# Substitutions in a minibinder against deoxyribose-phosphate aldolase

The target is deoxyribose-phosphate aldolase from uncultured Oscillibacter sp.

Target sequence: MGKYEIITQEDFTPQEIAAFIDHSLLFAYTTPQEIVAFCDDIKRYGFRVGCVNSVHTELAVRELKGYDVTVATTIGYPWGTVPYELKAKEAVYAMEKGARAIDFVISVGHAVGGDWDYLRREMAAMVKVTHERDVPVKAILETCYLSDEQKVRACRAAQEEGVDFVKTSTGFGSGWCNVHDVKLMKETVGTQTAVKASGKITDYRTAVELIHAGATRLGTRAGVEVLRSTPGFSE

Starting binder sequence: MLSRAEKEEMAVQIRILLFRAKRAAREGNDEGFRAAVAALRALLERFRASGSSLSSRMSADDLDEIIRSLE

Backbone model:
């Protein structure tokens, strides 16, 4: 079924791979000084997206002012164990501070427990606050805790509620992205919803395999490592 | 008509095609240059048909101007 387009290009340059990367710094212990250095790397290596926790959004936006870079902010991160009313408020805060992309973690426990009505209400709340501000929103499913049936159900709920991306992983769970999950998610959502792969993406070969599986964004703290492993890279 | 997801996917492709067009021009690869520009113009046409901006930072007219500057 040709319901969606998969990128099949095989030989990406470092600049081309950088276009797929949401370069991220999301440790609980990340200092403001480390956020500044992270922003310097974004400028140096040409990443188009920098992804930070909400407490660091204002600093990252300030440091990247004047650069063609989107600041993405994670919400309810990493566990998703926050009421969705508060996730929505955290997202509003981040957007008011200049975030122009929002990545929220779903309530993973409600997905595991099969409470799809709760998840739909959560997704609707997040879509409302982001889309009224013309900001795209991504739902992090944390696929390592979900069965394939639960991944499909979560992806369908996300698409039907208007979520722009389904995203595999926080990077802090018991597992991370893989080709199987990306393919399953992309097959489920087709063309109307995009897929972001995340967690343990550390080299060019892995990045390309995930792109070929259907991901159009790659979330990684190892974006520089991915570039360094890309043919043709020079410092 | 285009979803936010579709616009994001087009934005990635546009960025890659711009890199390829500039590289092909620099290297004298006429076939590669024409292919990249033709693909860019096809994406521009789809983008204009949707009536949407590509992103908050780029309009269809901005992209058209960039393509013309390559030619």
């Amino acid at each position: 079924m040709g319901k969606y387009e998969i990128i099949t290009q095989e030989d990406f340059t470092p600049q081309e791979i950088a276009a797929f990367i949401d370069h991220s710094l999301l440790f609980a212990y990340t200092t403001p000084q480390e956020i500044v250095a992270f922003c310097d790397d974004i400028k140096r290596y040409g990443f188009r997206v920098g992804c930070v926790n909400s407490v660091h959004t204002e600093l990252a936006v300030r440091e990247l002012k004047g650069y063609d870079v989107t600041v993405a902010t994670t919400i309810g991160y990493p566990w998703g164990t926050v009421p969705y009313e508060l996730k929505a408020k955290e997202a509003v805060y981040a957007m008011e501070k200049g975030a122009r992309a929002i990545d929220f973690v779903i309530s993973v426990g409600h997905a595991v427990g099969g409470d799809w009505d709760y998840l739909r209400r959560e997704m609707a709340a997040m879509v409302k606050v982001t889309h009224e501000r013309d900001v795209p929103v991504k739902a992090i499913l944390e696929t390592c805790y979900l069965s394939d049936e639960q991944k499909v159900r979560a992806c369908r709920a996300a698409q039907e509620e208007g979520v722009d991306f389904v995203k595999t992983s926080t990077g802090f769970g018991s597992g991370w992205c893989n080709v199987h999950d990306v393919k399953l998610m992309k097959e489920t959502v087709g063309t109307q919803t995009a897929v972001k792969a995340s967690g343990k993406i550390t080299d060019y070969r892995t990045a390309v395999e995930l792109i070929h599986a259907g991901a159009t964004r790659l979330g990684t703290r190892a974006g520089v490592e991915v570039l360094r492993s890309t043919p043709g890279f020079s410092e | 008509m285009l979803s936010r997801a579709e616009k994001e996917e087009m934005a990635v492709q546009i960025r890659i095609l711009l890199f390829r067009a500039k590289r092909a021009a620099r290297e004298g690869n006429d076939e590669g240059f024409r292919a990249a520009v033709a693909a860019l113009r096809a994406l521009l046409e789809r983008f204009r048909a949707s009536g949407s901006s590509l992103s908050s930072r780029m309009s269809a007219d901005d992209l058209d101007e960039i393509i013309r500057s390559l030619e």

Every structure and binding effect described here is a computed prediction rather than a measurement.

## Step 1: F19L

Q: What does F19L, in the binder's first helix, do to the starting design?

A: Predicted affinity increases greatly. Leucine rests against the target's Q15 and E16, just as phenylalanine does, and binder R23 gains a salt bridge to target E16. The smaller side chain may fit these polar neighbours better and leave room for that pairing. This variant becomes the baseline, the best design so far and the basis for the next step.

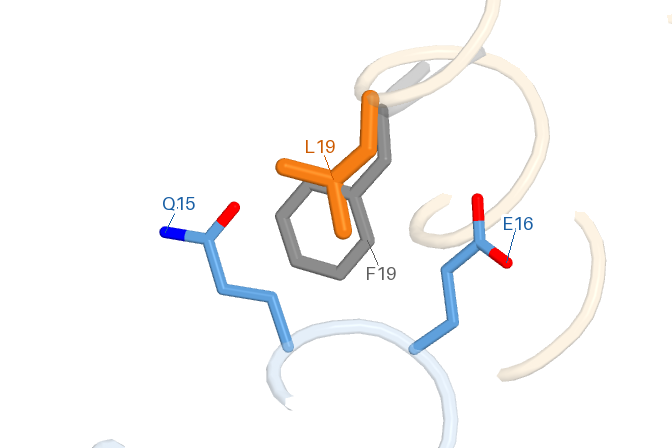
F19L beside target Q15 and E16, with the old side chain gray, the new one orange and target residues blue. Throughout, dashed lines are the polar contacts of just the one model drawn; the discussion ignores those that don't recur across predictions.

## Step 2: A5F and R15Y

Q: How does the binder fare with A5F and R15Y, both in the first helix?

A: Computed binding goes down sharply, and the variant cannot be placed reliably on the target. In the baseline, binder A5 sits against target T193 and A194, while binder R15 lies along target A19 and the like-charged R48. A ring may be too bulky at position 5, outweighing any relief of repulsion at 15, but either substitution could be responsible. Neither is kept.

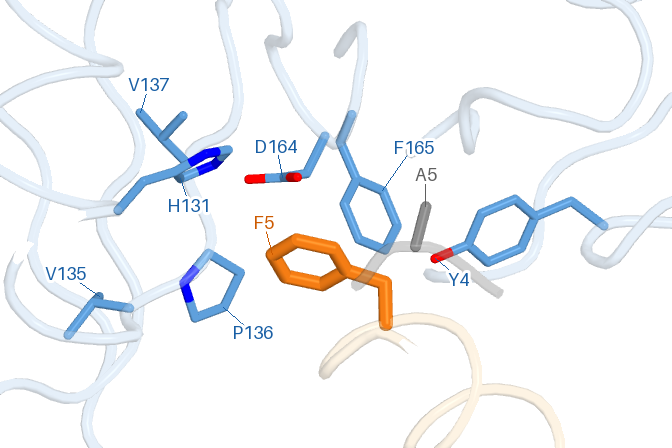
A5F among target residues including H131, P136, D164 and F165.

## Step 3: V12Y and R20N

Q: What follows from pairing V12Y with R20N in the first helix?

A: The pair is expected to hurt binding badly, leaving no trustworthy model of the complex. In the baseline, binder V12 touches target F20, and binder R20 forms a salt bridge with target E16. Tyrosine could crowd the hydrophobic contact, and the short, neutral asparagine cannot supply the salt bridge. Their effects cannot be separated, and both are dropped.

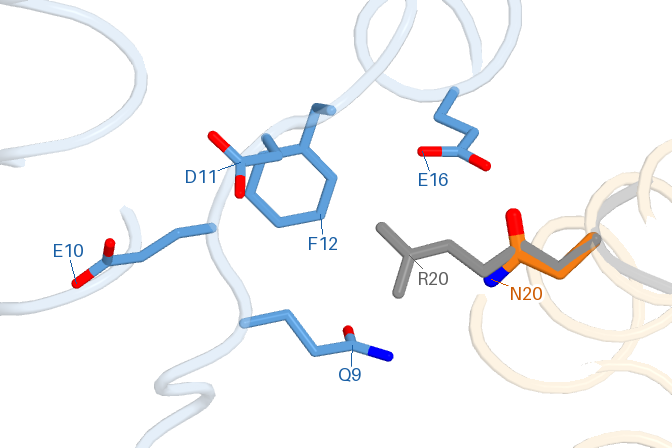
R20N overlaid on the baseline pose, near target E10, D11, F12 and E16.

## Step 4: E6Q

Q: Does E6Q, near the start of the first helix, change binding?

A: Predicted affinity increases. Glutamate only grazes target T191, whereas glutamine hydrogen-bonds to its backbone. An amide can donate a hydrogen bond where a carboxylate cannot, which plausibly explains the gain. Binder S3 and Q13 also acquire hydrogen bonds, to the target's Q192 backbone and Q9 respectively, although binder E9 now lies near the like-charged target E5. E6Q joins the baseline.

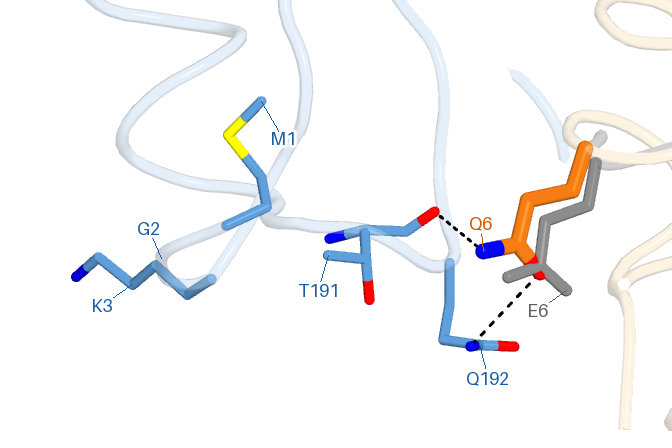
E6Q with target K3, T191 and Q192.

## Step 5: Q13F and I16V

Q: What happens when the middle of the first helix receives Q13F and I16V?

A: Together they are predicted to boost binding. Position 13 trades its hydrogen bond with target Q9 for contacts with target Y4, I7 and T216, a largely nonpolar patch that should suit a ring. At position 16, isoleucine touches target F12, E16 and F20, while valine touches I7 and E16.

Elsewhere, binder R4 gains a salt bridge to target D164, and binder E9 is no longer close to target E5. Binder R46 loses a salt bridge to that same E5, and binder R20 loses a hydrogen bond to the target's E10 backbone. Neither substitution can be credited alone, and both are carried forward.

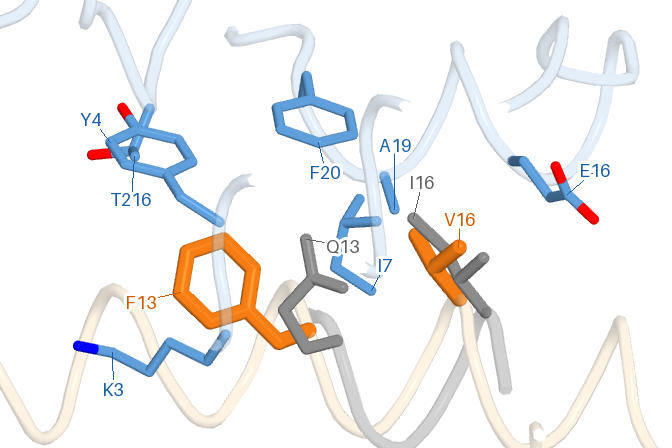
Q13F and I16V with target Y4, I7, E16, F20 and T216.

## Step 6: V16A

Q: What is the effect of V16A at this same first-helix site?

A: Predicted affinity decreases steeply, and the binder's placement becomes uncertain. Valine reaches target I7 and E16, as the earlier isoleucine reaches E16 and its neighbours. Alanine's single methyl group is probably too small to fill that space. The baseline keeps V16.

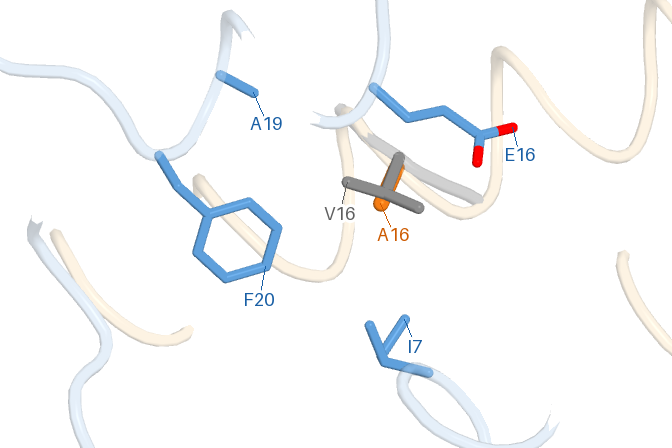
V16A superimposed on the baseline pose, with target I7, E16, A19 and F20.

## Step 7: R46E

Q: What does reversing a charge in the second helix with R46E do?

A: Computed binding is essentially unchanged. Arginine has no lasting partner on the target, while glutamate forms a salt bridge with target K3. An exposed ion pair may gain little over contact with water. The baseline retains R46.

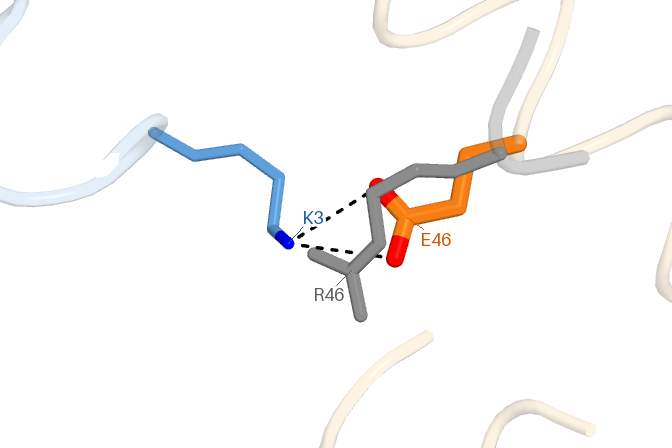
R46E beside target K3.

## Step 8: A35R

Q: How does binding respond to A35R in the second helix?

A: Predicted affinity stays about level. Alanine makes no consistent contact, whereas arginine reaches target E10 for a salt bridge, and binder E9 gains a hydrogen bond to target Y4. These additions bring no clear benefit, perhaps because the new charge pair is peripheral. A35R is not adopted.

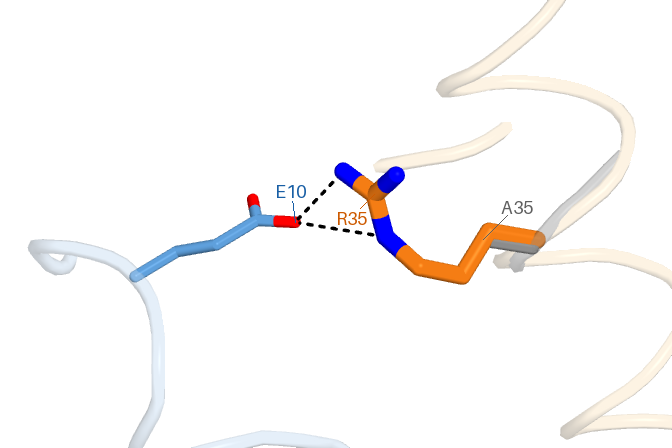
A35R beside target E10.

## Step 9: S3T and A39L

Q: What comes of S3T, just before the first helix, combined with A39L in the second?

A: The combination is expected neither to help nor to hurt appreciably. Threonine preserves serine's contact and hydrogen bond with the backbone of target Q192. Position 39 remains marginal, with alanine brushing target I6 and leucine brushing K3. Binder F13 and V16 add contacts with target T8 and F20 respectively, and binder R20 moves its backbone hydrogen bond from target I7 to D11. The baseline stands.

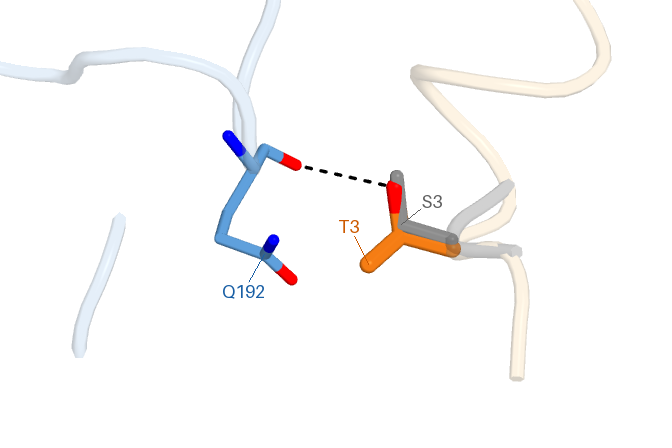
S3T next to target Q192.

## Step 10: E9T

Q: Does E9T in the first helix make a difference?

A: Computed binding hardly moves. Glutamate touches target A194 and T216 and hydrogen-bonds to the latter. Threonine keeps the T216 interactions, suggesting that the charge is dispensable. Other contacts are traded: binder Q6 loses its hydrogen bond to target T191, binder F13 exchanges target T216 for T8, and binder V16 gains target F20. E9 stays in the baseline.

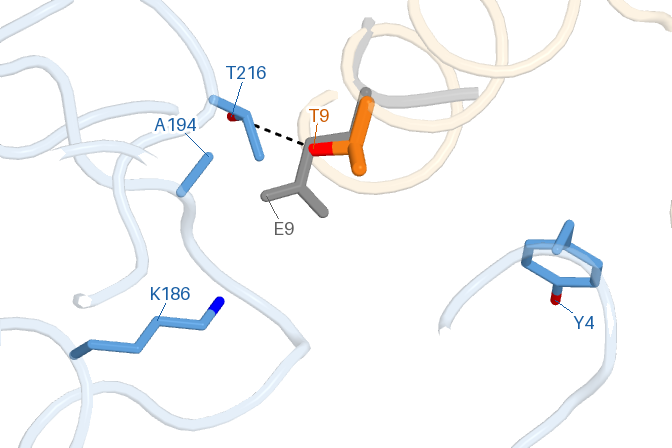
E9T with target Y4, K186, A194 and T216.

## Step 11: S3T

Q: What does S3T do by itself?

A: Predicted affinity is much the same. Both residues carry a hydroxyl and hydrogen-bond to the backbone of target Q192, so the extra methyl appears to matter little. Binder V16 swaps its contact with target I7 for one with F20. Serine is retained.

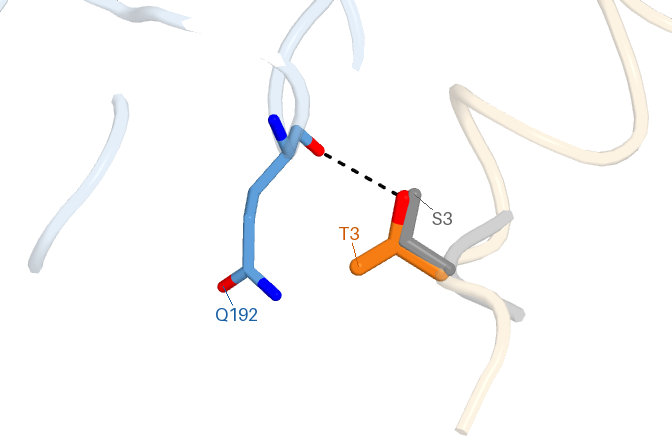
S3T with target Q192.

## Step 12: R57Y

Q: How does R57Y, in a binder loop, affect the design?

A: Computed binding holds roughly steady. Arginine forms a salt bridge with target D68, and tyrosine finds no regular partner. That outlying bridge therefore seems to contribute little. The baseline is unchanged.

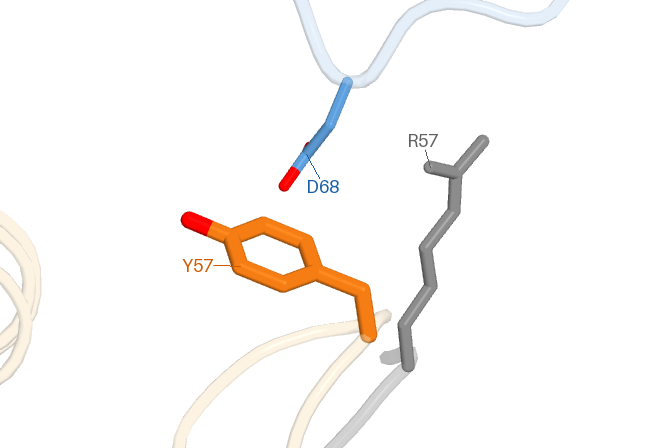
R57Y near target D68.

## Step 13: Q6M and R46Y

Q: What results from Q6M in the first helix together with R46Y in the second?

A: They are predicted to diminish binding severely, and no dependable binding arrangement emerges. Baseline Q6 lies against target T191 and Q192 and hydrogen-bonds to the T191 backbone, which methionine is poorly equipped to do. Binder R46 has no persistent contact and tolerates glutamate, so Q6M is the likelier cause, though the tyrosine cannot be ruled out. Both are discarded.

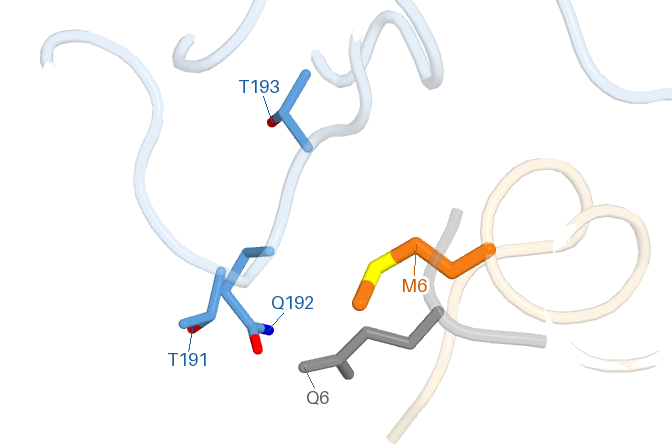
Q6M laid over the baseline pose, with target T191, Q192 and T193.

## Step 14: Q6S

Q: What happens with Q6S as the only substitution?

A: Computed binding goes down by a wide margin. Serine keeps none of glutamine's contacts with target T191 and Q192, and the binder shifts on the target. Binder S3 loses its hold on target Q192, and binder R4 loses its salt bridge to target D164.

Taken with the glutamate and methionine variants, this suggests that position 6 works best with both reach and a hydrogen-bond donor. Still, E9T loses the T191 hydrogen bond without a clear penalty, so that bond alone is unlikely to be the whole explanation. Q6 remains.

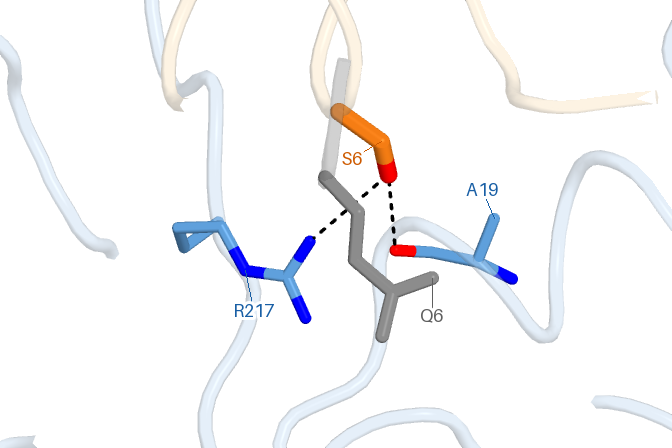
Q6S with the baseline binder laid onto the new pose, showing target A19 and R217.

## Step 15: R46N

Q: What is the effect of R46N in the second helix?

A: Predicted affinity shows no real change. Neither arginine nor asparagine engages the target consistently, in keeping with a position outside the main interface. The substitution is not taken forward.

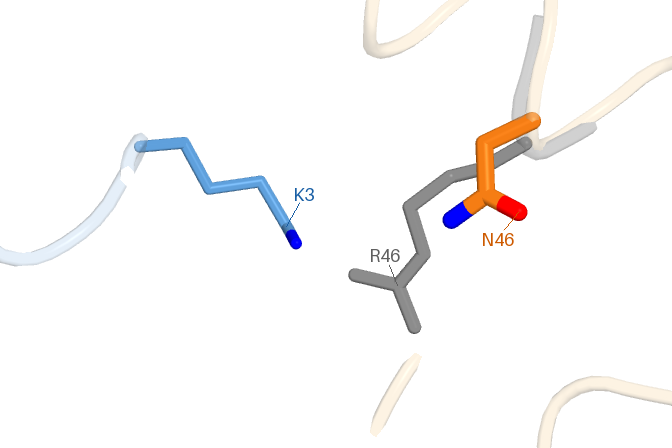
R46N with target K3.

## Step 16: R20H

Q: How does the binder fare with R20H in the first helix?

A: R20H is expected to hurt binding greatly, and the modelled complex becomes unreliable. Arginine forms salt bridges with target E10 and E16, lies against target I7 and hydrogen-bonds to its backbone. Histidine is shorter and mostly neutral, so it probably cannot span this acidic site. The same reasoning fits the earlier variant containing R20N. The baseline keeps R20.

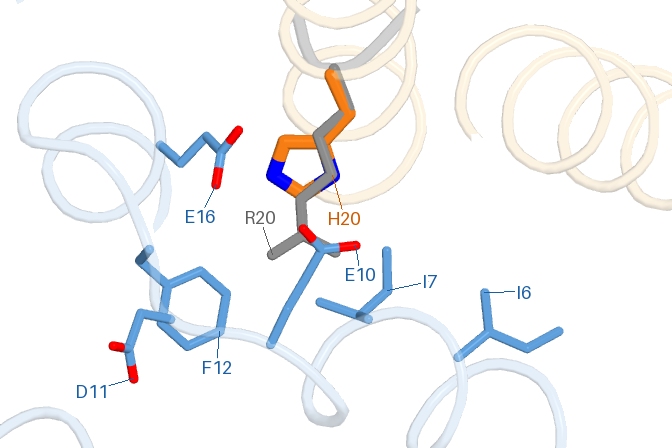
R20H placed on the baseline pose, with target I7, E10, D11 and E16.

## What this target wants from a binder

The best design is the one from step 5, carrying E6Q, Q13F, I16V and F19L. Its predicted affinity is far above that of the starting design, and its interface is modelled with confidence.

Final binder sequence: MLSRAQKEEMAVFIRVLLLRAKRAAREGNDEGFRAAVAALRALLERFRASGSSLSSRMSADDLDEIIRSLE

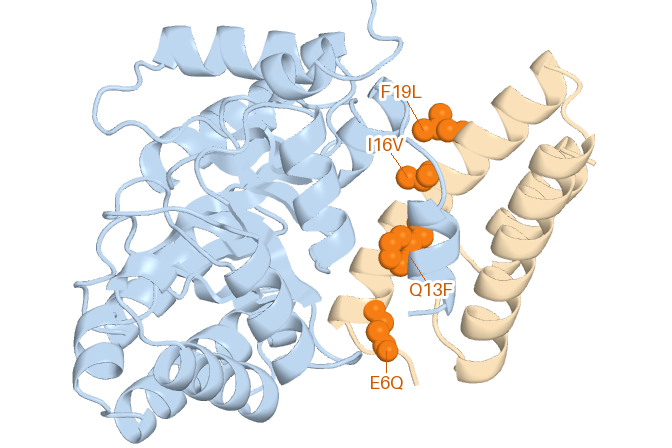
The final complex, with the target pale blue, the binder pale orange and side chains that differ from the start as orange spheres.

The predictions favor an interface carried by the binder's first helix. At its beginning, glutamine at 6 reaches target T191 and Q192, and serine or threonine at 3 also holds Q192. Binder R4 pairs with target D134 and D164, though its importance is untested.

In the middle, the favored side chains are hydrophobic: phenylalanine at 13 against target Y4, I7 and T216, with valine at 16 against I7 and E16. Further along, the predictions prefer leucine to phenylalanine at 19, and a long, positive arginine at 20 for target E10 and E16, supported by binder R23.

They argue against serine at 6, alanine at 16 and histidine at 20. Methionine at 6, asparagine at 20 and aromatic rings at 5, 12 or 15 are also suspect, although each appears only in a paired substitution. Adding or removing peripheral salt bridges at 35, 46 or 57 makes little difference to predicted affinity.